Binder design notes: a nanobody against a DinB-like domain-containing protein from Polymorphospora

The surface covered here is a mixed one, where the ends and faces of several helices meet a few loops. It has a cluster of acidic side chains, a run of histidines along one helix, and a greasy, aromatic patch made of phenylalanine, proline and tyrosine. The target is the DinB-like domain-containing protein from Polymorphospora, and the sequence used may be one domain of it. The binder is a nanobody, a single antibody domain that reaches its target mainly through three loops, CDR1, CDR2 and CDR3.

Target sequence: MTTKCDKCGYGYHEVKSPELANRIRAFGPLFRGVLVGVDPRIVHRRPAPDEYSAIENVLHVADVMRQQHNRIWLMLVHDEPEVVPVPGDDSLVNAAYQNFDLETALDGLTEASTALADAIEDLRDEEWSYTAVLHFPYRSVRNIDWVVRDAIHEGVHHLIDTRRSLTP

Starting binder sequence: QVQLVESGGGLVQPGGRLRLSCAASGFRGIIEWMQWYRQSPGTERELVAAIRTFDGETDYGDSVKGRFTISRDNAKTTVYLEMNSLKPEDTATYYCSAVRYWKMYWGRGTQVTVSS

Predicted starting complex, target first:
């Protein structure tokens, strides 16, 4: 079974468990490094009507980190909770994201990523197997290991999209 | 300008087979999931099959497990649904779906009718 993303090159099972928290924590600096010195008009520009701008990608990843952190918390405190669908609201629909300050967005990503990474470092070995019923993109039973690795994939995916958004 | 175009639907007898295709175009980045859903009149839309682009992980609705197979063409942004051992209960409009940035995009659907 192949576990490699065709577009991003990310292999879902490529990251070893001890490194997972470090990968999550790195997204703040990684996004900041890509966006340092970039013209604010380019940072806020959508490269196409259905594509995120760089700042929208930053905001989206911050939301992913917060949602996955919340899911892990619920999975630790309840037995296989049914997680009510929290909208991964399409930020392309919300024009308010277009007016967000980049530094505030990057700080938010760093804060969310750090909080999730800290929670991951505190997990006991048996907790990685705790489950929940999740609803996005469809209803499925997932464990904490999956939730953490999915957060990393989202971060990597959107970092690539951020770089692409900077090209006219 | 993003588009999902389904094809391959039609009329087939019970026990027969069909292959649905969905071509995705206009996406400038990674599509995270490709999925098939179906809906019969008077029912809610239900998941038939899903494939995650990242690792090729697949999943299926309980009523189609072992009979349907989702796959994708690595050279194109096309996803397929191989439907075997078709039953009258499989009669529905089949929709292709793509997931990007937590937004779900939908095709217009293709009709599958299983009737003797």

Both chains are numbered sequentially from their first residue, so nanobody positions do not follow an antibody numbering scheme. Everything here is computed: the structures are models, the outcomes come from predicted interface scores, and no affinity has been measured. Whether any of these designs really binds is unknown.

In the starting model, the binder's CDR3 lies against the acidic cluster. Arg100 forms salt bridges with the target's Glu51 and Asp161, and Tyr101 sits beside it. Binder Trp33, Leu47, Ala50 and Asp59 gather around the target's Tyr138, while Glu57 pairs with the target's Arg142. CDR1 and the rest of CDR2 run along the histidine-bearing helix. Each round edits the parent, meaning the best design so far.

Round 1. The edit is tyrosine 101 to glutamate, in CDR3. In the parent, Tyr101 packs against the target's Glu51, Tyr52, His158 and Asp161, hydrogen-bonds to Asp161, and makes a backbone hydrogen bond to Tyr52. The edit is predicted to be strongly harmful, and the parent stays. The model cannot place Glu101 reliably, so there are no new contacts to read. A likely reason is that glutamate gives up the aromatic ring and brings a negative charge close to two acids.

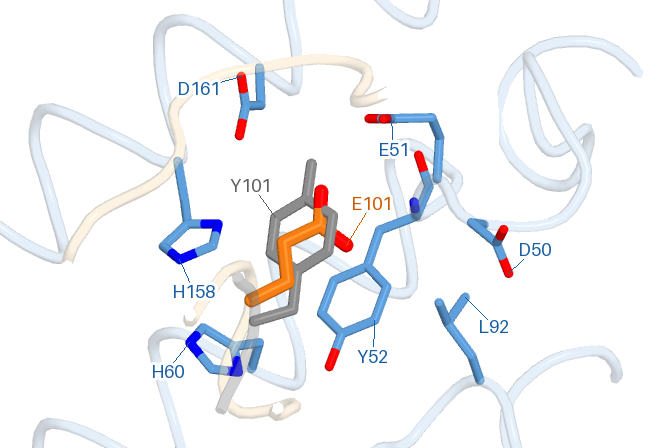
Tyrosine 101 to glutamate, laid onto the parent's pose, near the target's Glu51, Tyr52, His158 and Asp161; the old side chain is gray, the new one orange and the target's residues blue. Dashes in these pictures mark polar contacts in a single prediction; only those that persist from model to model count as bonds in the text.

Round 2. Two neighboring CDR3 edits come together: arginine 100 to serine and tyrosine 101 to glutamate. Arg100 holds the salt bridges to the target's Glu51 and Asp161, and Tyr101 has the contacts described above. Predicted binding is greatly reduced, and the parent is kept. Neither new side chain has a dependable position. The pair probably suffers from swapping a positive charge and an aromatic ring for a small polar group and a negative charge, though the share due to serine cannot be separated.

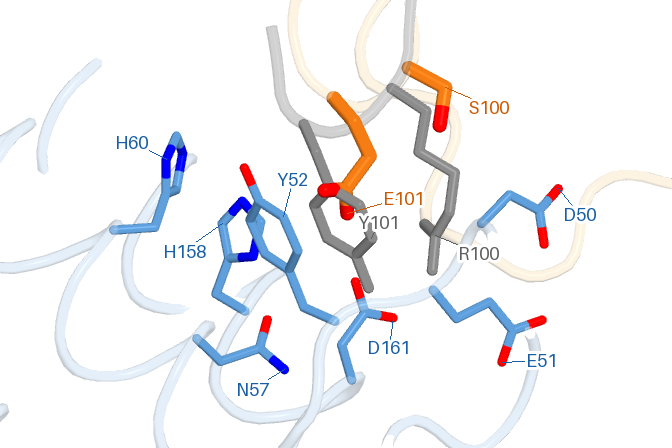
Arginine 100 to serine with tyrosine 101 to glutamate, near the target's Asp50, Glu51, Tyr52, His158 and Asp161.

Round 3. In CDR1, glycine 29 becomes methionine and isoleucine 30 becomes leucine. Gly29 only grazes the target's Glu51, Asp161 and Arg164, whereas Ile30 packs against Lys7 and His157. The double edit is inferior to the parent by the score, which therefore does not change. The variant's pose is too uncertain to show what the new side chains touch. Methionine's added bulk where there was no side chain may be the problem, but the two edits cannot be told apart.

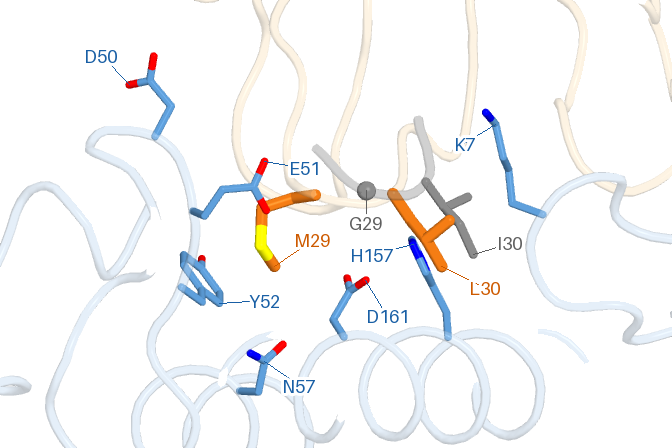
Glycine 29 to methionine with isoleucine 30 to leucine, laid onto the parent's pose, near the target's Lys7, Glu51, His157 and Asp161.

Round 4. Two CDR2 edits are made: arginine 52 to phenylalanine and aspartate 55 to leucine. Arg52 lies against the target's Tyr12 and Trp146, and Asp55 against Thr3 and Tyr12. This pair is predicted to impair binding badly, so the parent carries on. No trustworthy contacts are available for Phe52 or Leu55. Both edits trade a charged side chain for a greasy one, which may suit this partly polar area poorly; which edit matters more is unknown.

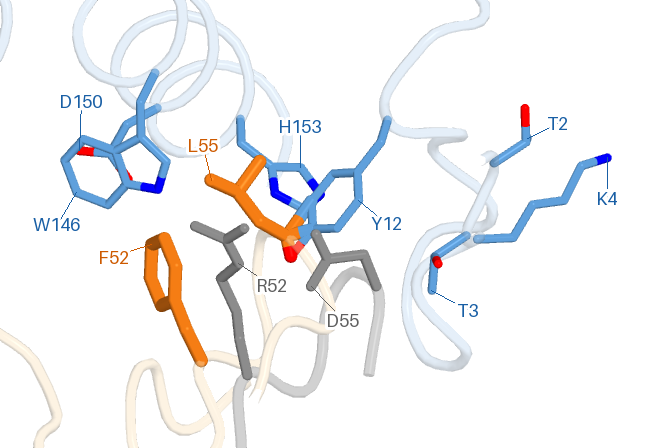
Arginine 52 to phenylalanine with aspartate 55 to leucine, near the target's Thr3, Tyr12, Trp146 and Asp150.

Round 5. Isoleucine 30 to tyrosine is tried alone in CDR1. The parent's Ile30 packs against the target's Lys7 and His157. By the score the variant is inferior, and the parent remains in place. Where Tyr30 would settle is not clear from the model. The likeliest explanation is size, since tyrosine is much bulkier than isoleucine and also brings a polar hydroxyl.

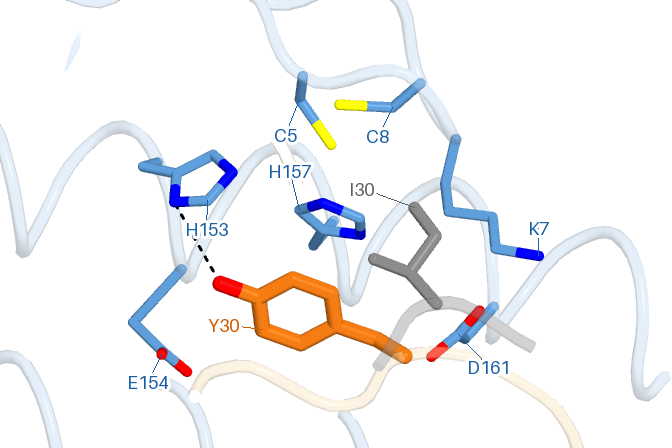
Isoleucine 30 to tyrosine, near the target's Lys7, His153, His157 and Asp161.

Round 6. The edit is tryptophan 102 to leucine, in CDR3. Trp102 packs against the target's His60, Val64 and Phe136. Predicted binding is reduced, and the edit is not carried forward. Leu102 has no well-defined position in the model, and the contacts do not explain the drop.

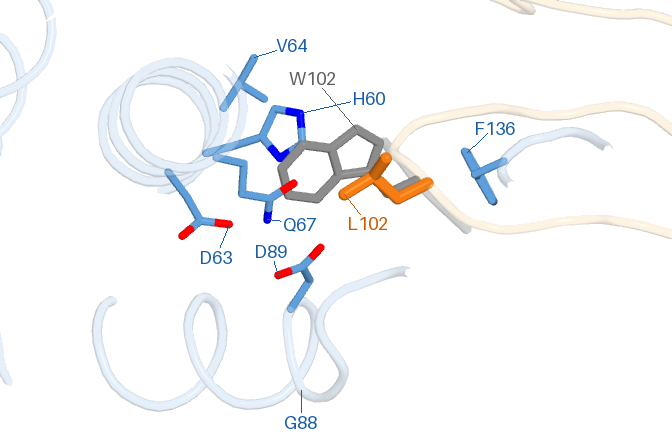
Tryptophan 102 to leucine, near the target's His60, Val64 and Phe136.

Round 7. Tyrosine 101 is edited again, this time to valine. The old residue's contacts are those of round 1: packing on the target's Glu51, Tyr52, His158 and Asp161, with hydrogen bonds to Tyr52 and Asp161. The change is predicted to be harmful, so the parent keeps its tyrosine. Val101 cannot be located with confidence. Valine is uncharged, so repulsion cannot be the cause here; the loss of both the ring and the hydroxyl is the more likely one.

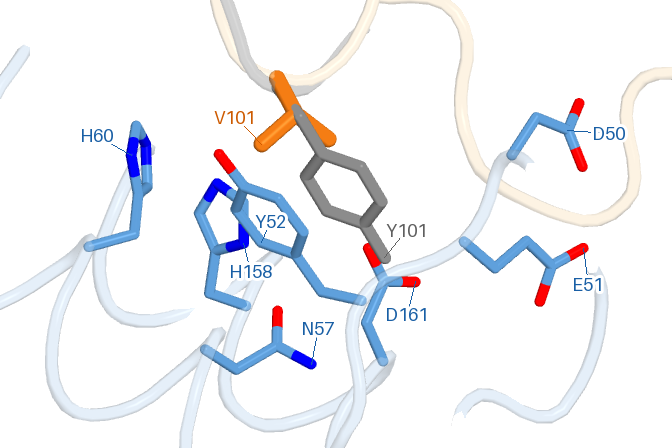
Tyrosine 101 to valine, near the target's Glu51, Tyr52, His158 and Asp161.

Round 8. One edit falls in CDR2, arginine 52 to lysine, and one in CDR3, arginine 100 to glycine. Arg52 packs against the target's Tyr12 and Trp146; Arg100 makes the salt bridges to Glu51 and Asp161. The combination is far inferior by the score, and the parent is retained. Neither replacement can be placed securely. Lysine keeps the charge at position 52, while glycine removes it at position 100, so losing those salt bridges is a reasonable suspect, though the pair does not prove it.

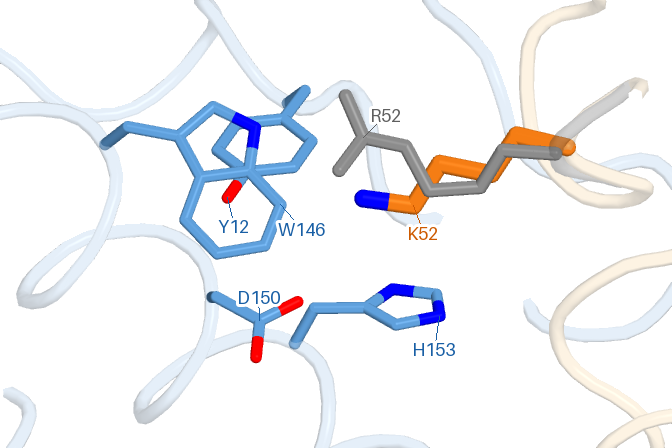
Arginine 52 to lysine, one of this round's two edits, laid onto the parent's pose near the target's Tyr12, Trp146, Asp150 and His153.

Round 9. Arginine 52 to serine is a single edit in CDR2. It replaces the side chain that packs against the target's Tyr12 and Trp146. The variant is predicted to be very harmful, and it is set aside. The model offers no firm position for Ser52. Serine is short and uncharged, so it probably cannot replace either arginine's reach or its positive charge.

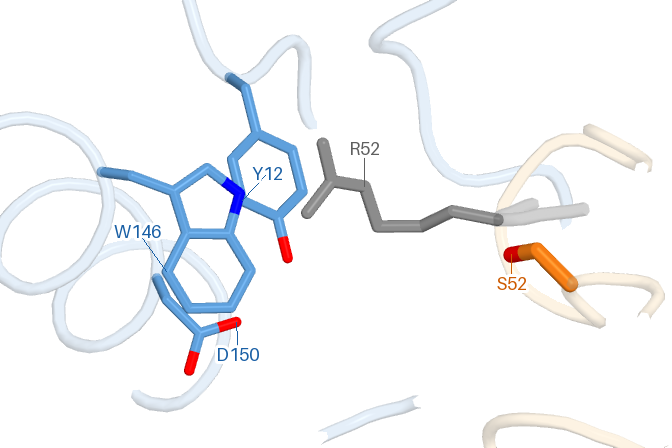
Arginine 52 to serine, near the target's Tyr12, Trp146 and Asp150.

Round 10. Two CDR3 edits go in together, valine 99 to tyrosine and tyrosine 101 to arginine. Val99 packs against the target's Phe136, and Tyr101 has its usual contacts with Glu51, Tyr52, His158 and Asp161. Predicted binding falls sharply, and the parent stands. The new side chains have no settled contacts. Arginine brings a positive charge toward the acids but lacks tyrosine's ring, and tyrosine is much larger than valine; either change, or both, could be responsible.

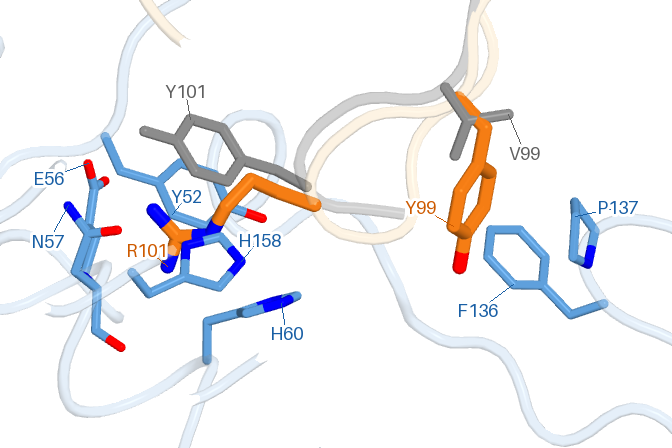
Valine 99 to tyrosine with tyrosine 101 to arginine, laid onto the parent's pose, near the target's Tyr52, His60, Phe136 and His158.

Round 11. Tryptophan 102 is edited to glycine, which removes the whole side chain that packs on the target's His60, Val64 and Phe136. The edit is predicted to be harmless: the score is about the same, and the parent is left as it was. Gly102 only just reaches Phe136. Elsewhere, binder Ile30 gains a contact with the target's Ile160, Gln35 with Pro137, and Phe54 with Val156. These gains may offset the loss, and the result suggests that the tryptophan's packing is not essential.

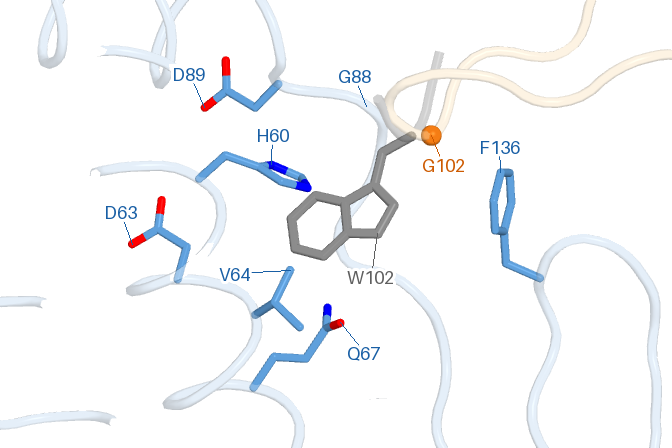
Tryptophan 102 to glycine, near the target's His60, Val64 and Phe136.

Round 12. This round pairs glutamate 32 to lysine in CDR1 with arginine 52 to lysine in CDR2. Glu32 sits close to the target's Glu154, a like charge, and Arg52 packs on Tyr12 and Trp146. The pair is predicted to improve binding and becomes the new parent. Lys32 now forms a salt bridge with Glu154, packs on His157 and His158, and hydrogen-bonds to His158; Lys52 forms a salt bridge with Asp150. Binder Ile30, Asp55 and Glu57 also gain contacts, with Ile160, His153 and Trp146, while Trp102 loses His60 and Phe136. Replacing a repulsion with an attraction is the likely benefit, but the edits are not tested separately.

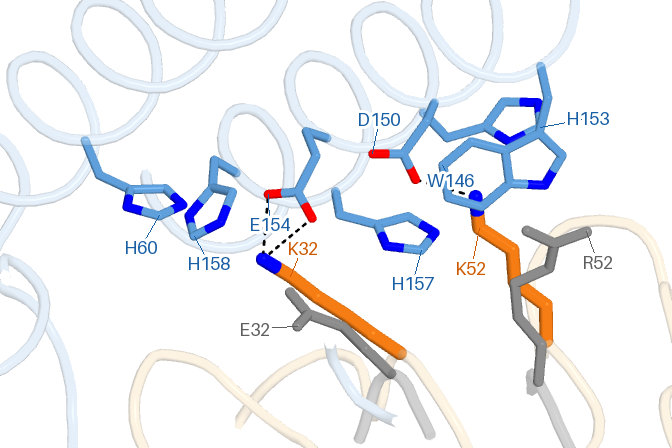
Glutamate 32 to lysine with arginine 52 to lysine, near the target's Trp146, Asp150, Glu154, His157 and His158.

Round 13. Starting from the parent with Lys32 and Lys52, alanine 50 in CDR2 becomes valine. Ala50 packs against the target's Tyr138. This small edit is predicted to be severely harmful, and alanine stays. Nothing reliable can be said about Val50's contacts. Valine is only slightly larger, so the likely inference is that there is little spare room beside Tyr138.

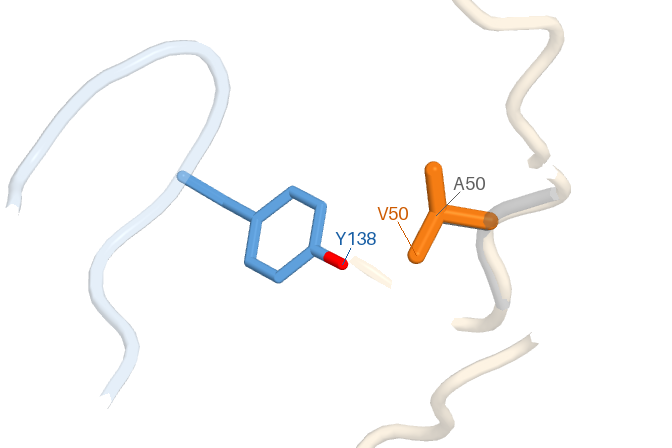
Alanine 50 to valine, laid onto the parent's pose, near the target's Tyr138.

Round 14. The edit is tryptophan 33 to tyrosine, in CDR1. Trp33 packs on the target's Pro137 and Tyr138. The variant is far inferior by the score, and the parent is unchanged. Tyr33 lacks a believable placement in the model. Tyrosine is also aromatic, so the smaller ring system or the added hydroxyl may be what suits this greasy patch less well.

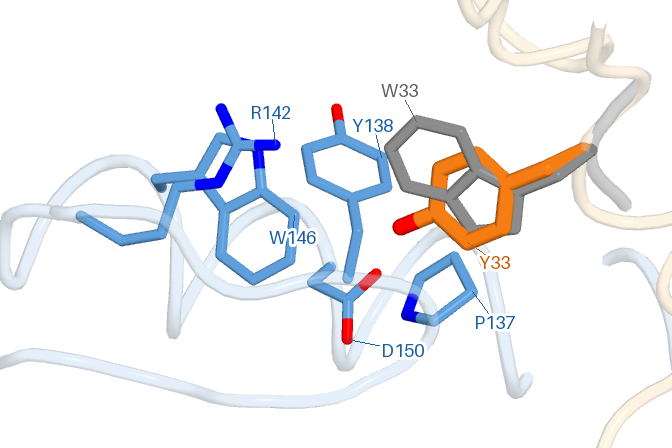
Tryptophan 33 to tyrosine, laid onto the parent's pose, near the target's Pro137, Tyr138, Arg142 and Trp146.

Round 15. Two edits near the end of CDR3 are combined, lysine 103 to histidine and tyrosine 105 to lysine. In the parent, Lys103 forms a salt bridge with the target's Asp50, and Tyr105 makes only slight contact with the same residue. The pair is predicted to impair binding strongly and is dropped. The model does not fix either new side chain. Histidine is mostly uncharged at neutral pH, so a weaker partner for Asp50 is one plausible cause, but the role of Lys105 cannot be separated.

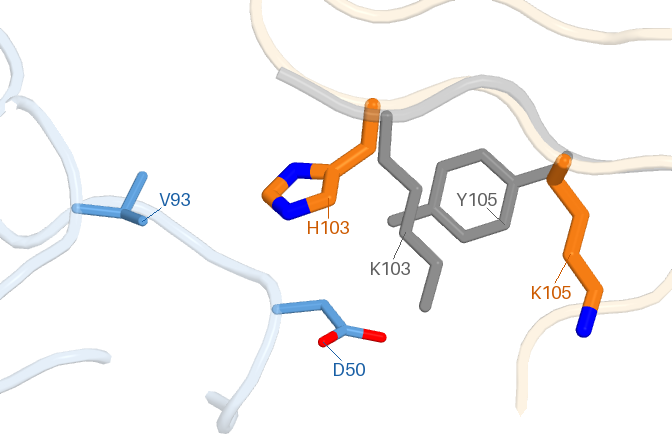
Lysine 103 to histidine with tyrosine 105 to lysine, laid onto the parent's pose, near the target's Asp50 and Val93.

Round 16. In CDR2, phenylalanine 54 becomes alanine. Phe54 packs against the target's His153, Val156 and His157. Predicted binding is improved, and the edit joins Lys32 and Lys52 in the parent. Ala54 keeps the contacts with His153 and His157 and gives up the one with Val156. Fewer contacts do not explain a gain by themselves; perhaps the large ring was crowded or too exposed.

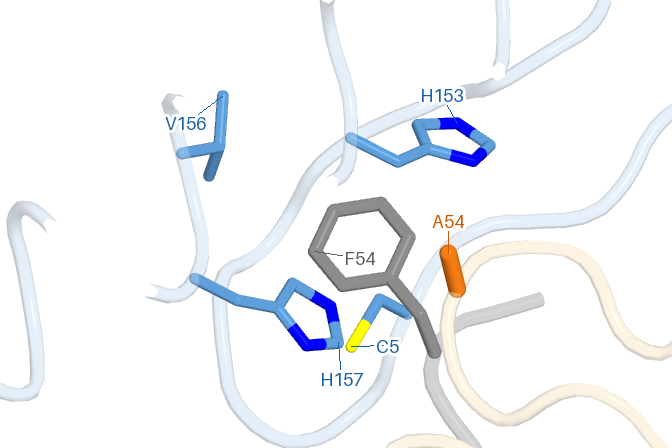
Phenylalanine 54 to alanine, near the target's Cys5, His153, Val156 and His157.

Round 17. Arginine 28 to glycine is the edit, in CDR1. Arg28 packs on the target's Pro47 and Glu51. The variant is predicted to be very harmful, so arginine is kept. Gly28 makes only marginal contact with Glu51 and Arg164. Binder Arg100 gains a hydrogen bond to the backbone of Asp50 but loses its salt bridge with Asp161; Ile30 loses a backbone hydrogen bond to Asp161, and Asp55 its contact with His153. Removing a long, positive side chain beside an acid probably contributes.

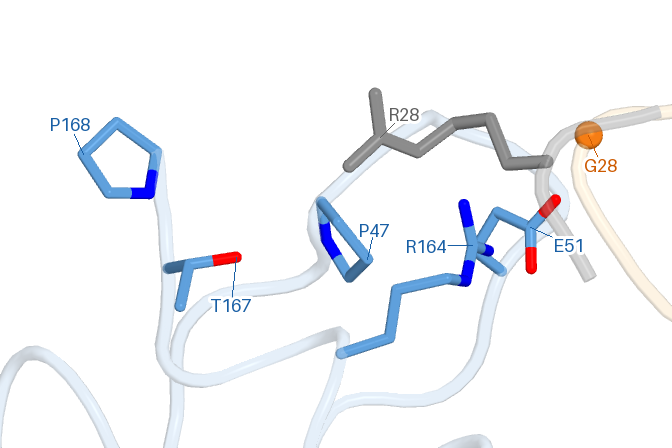
Arginine 28 to glycine, near the target's Pro47, Glu51 and Arg164.

Round 18. Alanine 54, in CDR2, is changed to asparagine. Ala54 packs on the target's His153 and His157. The edit is inferior by the score, and the parent stays as it is. Asn54 forms a backbone-to-backbone hydrogen bond with Cys5 and still touches His153, but no longer His157. The extra hydrogen bond evidently does not compensate in the prediction, perhaps because asparagine is larger and more polar than alanine.

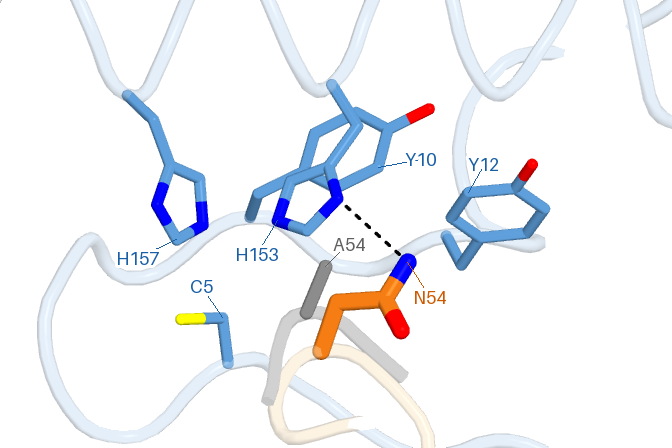
Alanine 54 to asparagine, near the target's Cys5, Tyr12, His153 and His157.

The best design overall is the parent from round 16. It differs from the start by glutamate 32 to lysine, arginine 52 to lysine and phenylalanine 54 to alanine, and it is predicted to be far better than the start, with moderate confidence in the modelled interface.

Final binder sequence: QVQLVESGGGLVQPGGRLRLSCAASGFRGIIKWMQWYRQSPGTERELVAAIKTADGETDYGDSVKGRFTISRDNAKTTVYLEMNSLKPEDTATYYCSAVRYWKMYWGRGTQVTVSS

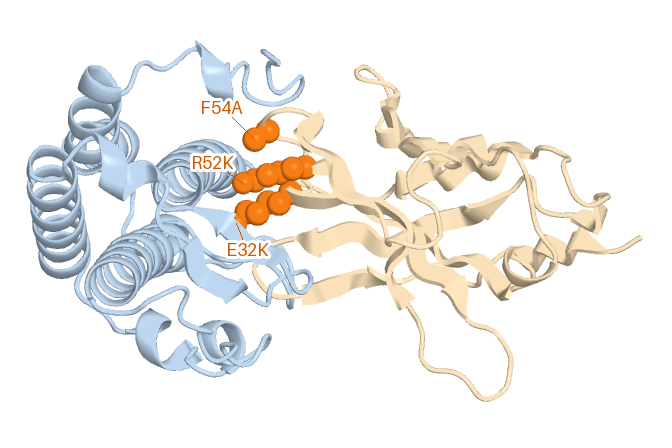
The whole final complex, with the target in pale blue, the binder in pale orange, and the side chains that differ from the start, Lys32, Lys52 and Ala54, as orange spheres.

What this target wants from a binder

The predictions favor positive charge facing the target's acids. Arg28 beside Glu51 has the clearest support, since glycine there scores far worse. Arg100, which pairs with Asp161 in the final model, and Lys103, near Asp50, look valuable too, but they were edited only alongside other residues. Lys32 opposite Glu154 and Lys52 opposite Asp150 arrived together, so their separate shares are unknown. At position 52, serine alone is strongly disfavored, which argues for a long, positive side chain.

Charge is not enough at position 101. Glutamate and valine each score worse there, and arginine fails in company with another edit. Tyrosine, with both a ring and a hydroxyl, is the side chain to keep between Glu51, Tyr52, His158 and Asp161.

Around the target's Pro137 and Tyr138, the predictions favor a close aromatic fit: tryptophan at 33, not tyrosine, and alanine at 50, not even valine. Asp59 and Glu57 hold contacts with Tyr138 and Arg142 in the final model, but neither was varied, so keeping them is only prudent.

Along the histidine-bearing helix, small and nonpolar suits position 54, where alanine is favored over both phenylalanine and asparagine. Isoleucine is best kept at 30: tyrosine scores worse, and leucine was tried only together with an edit at 29. Position 102 is less clear, because glycine is neutral and leucine harmful, so its tryptophan seems replaceable but not by just anything.

The things to avoid are negative charge near Glu51, Asp161 or Glu154, added bulk beside Tyr138, and the loss of long, positive side chains that face acids.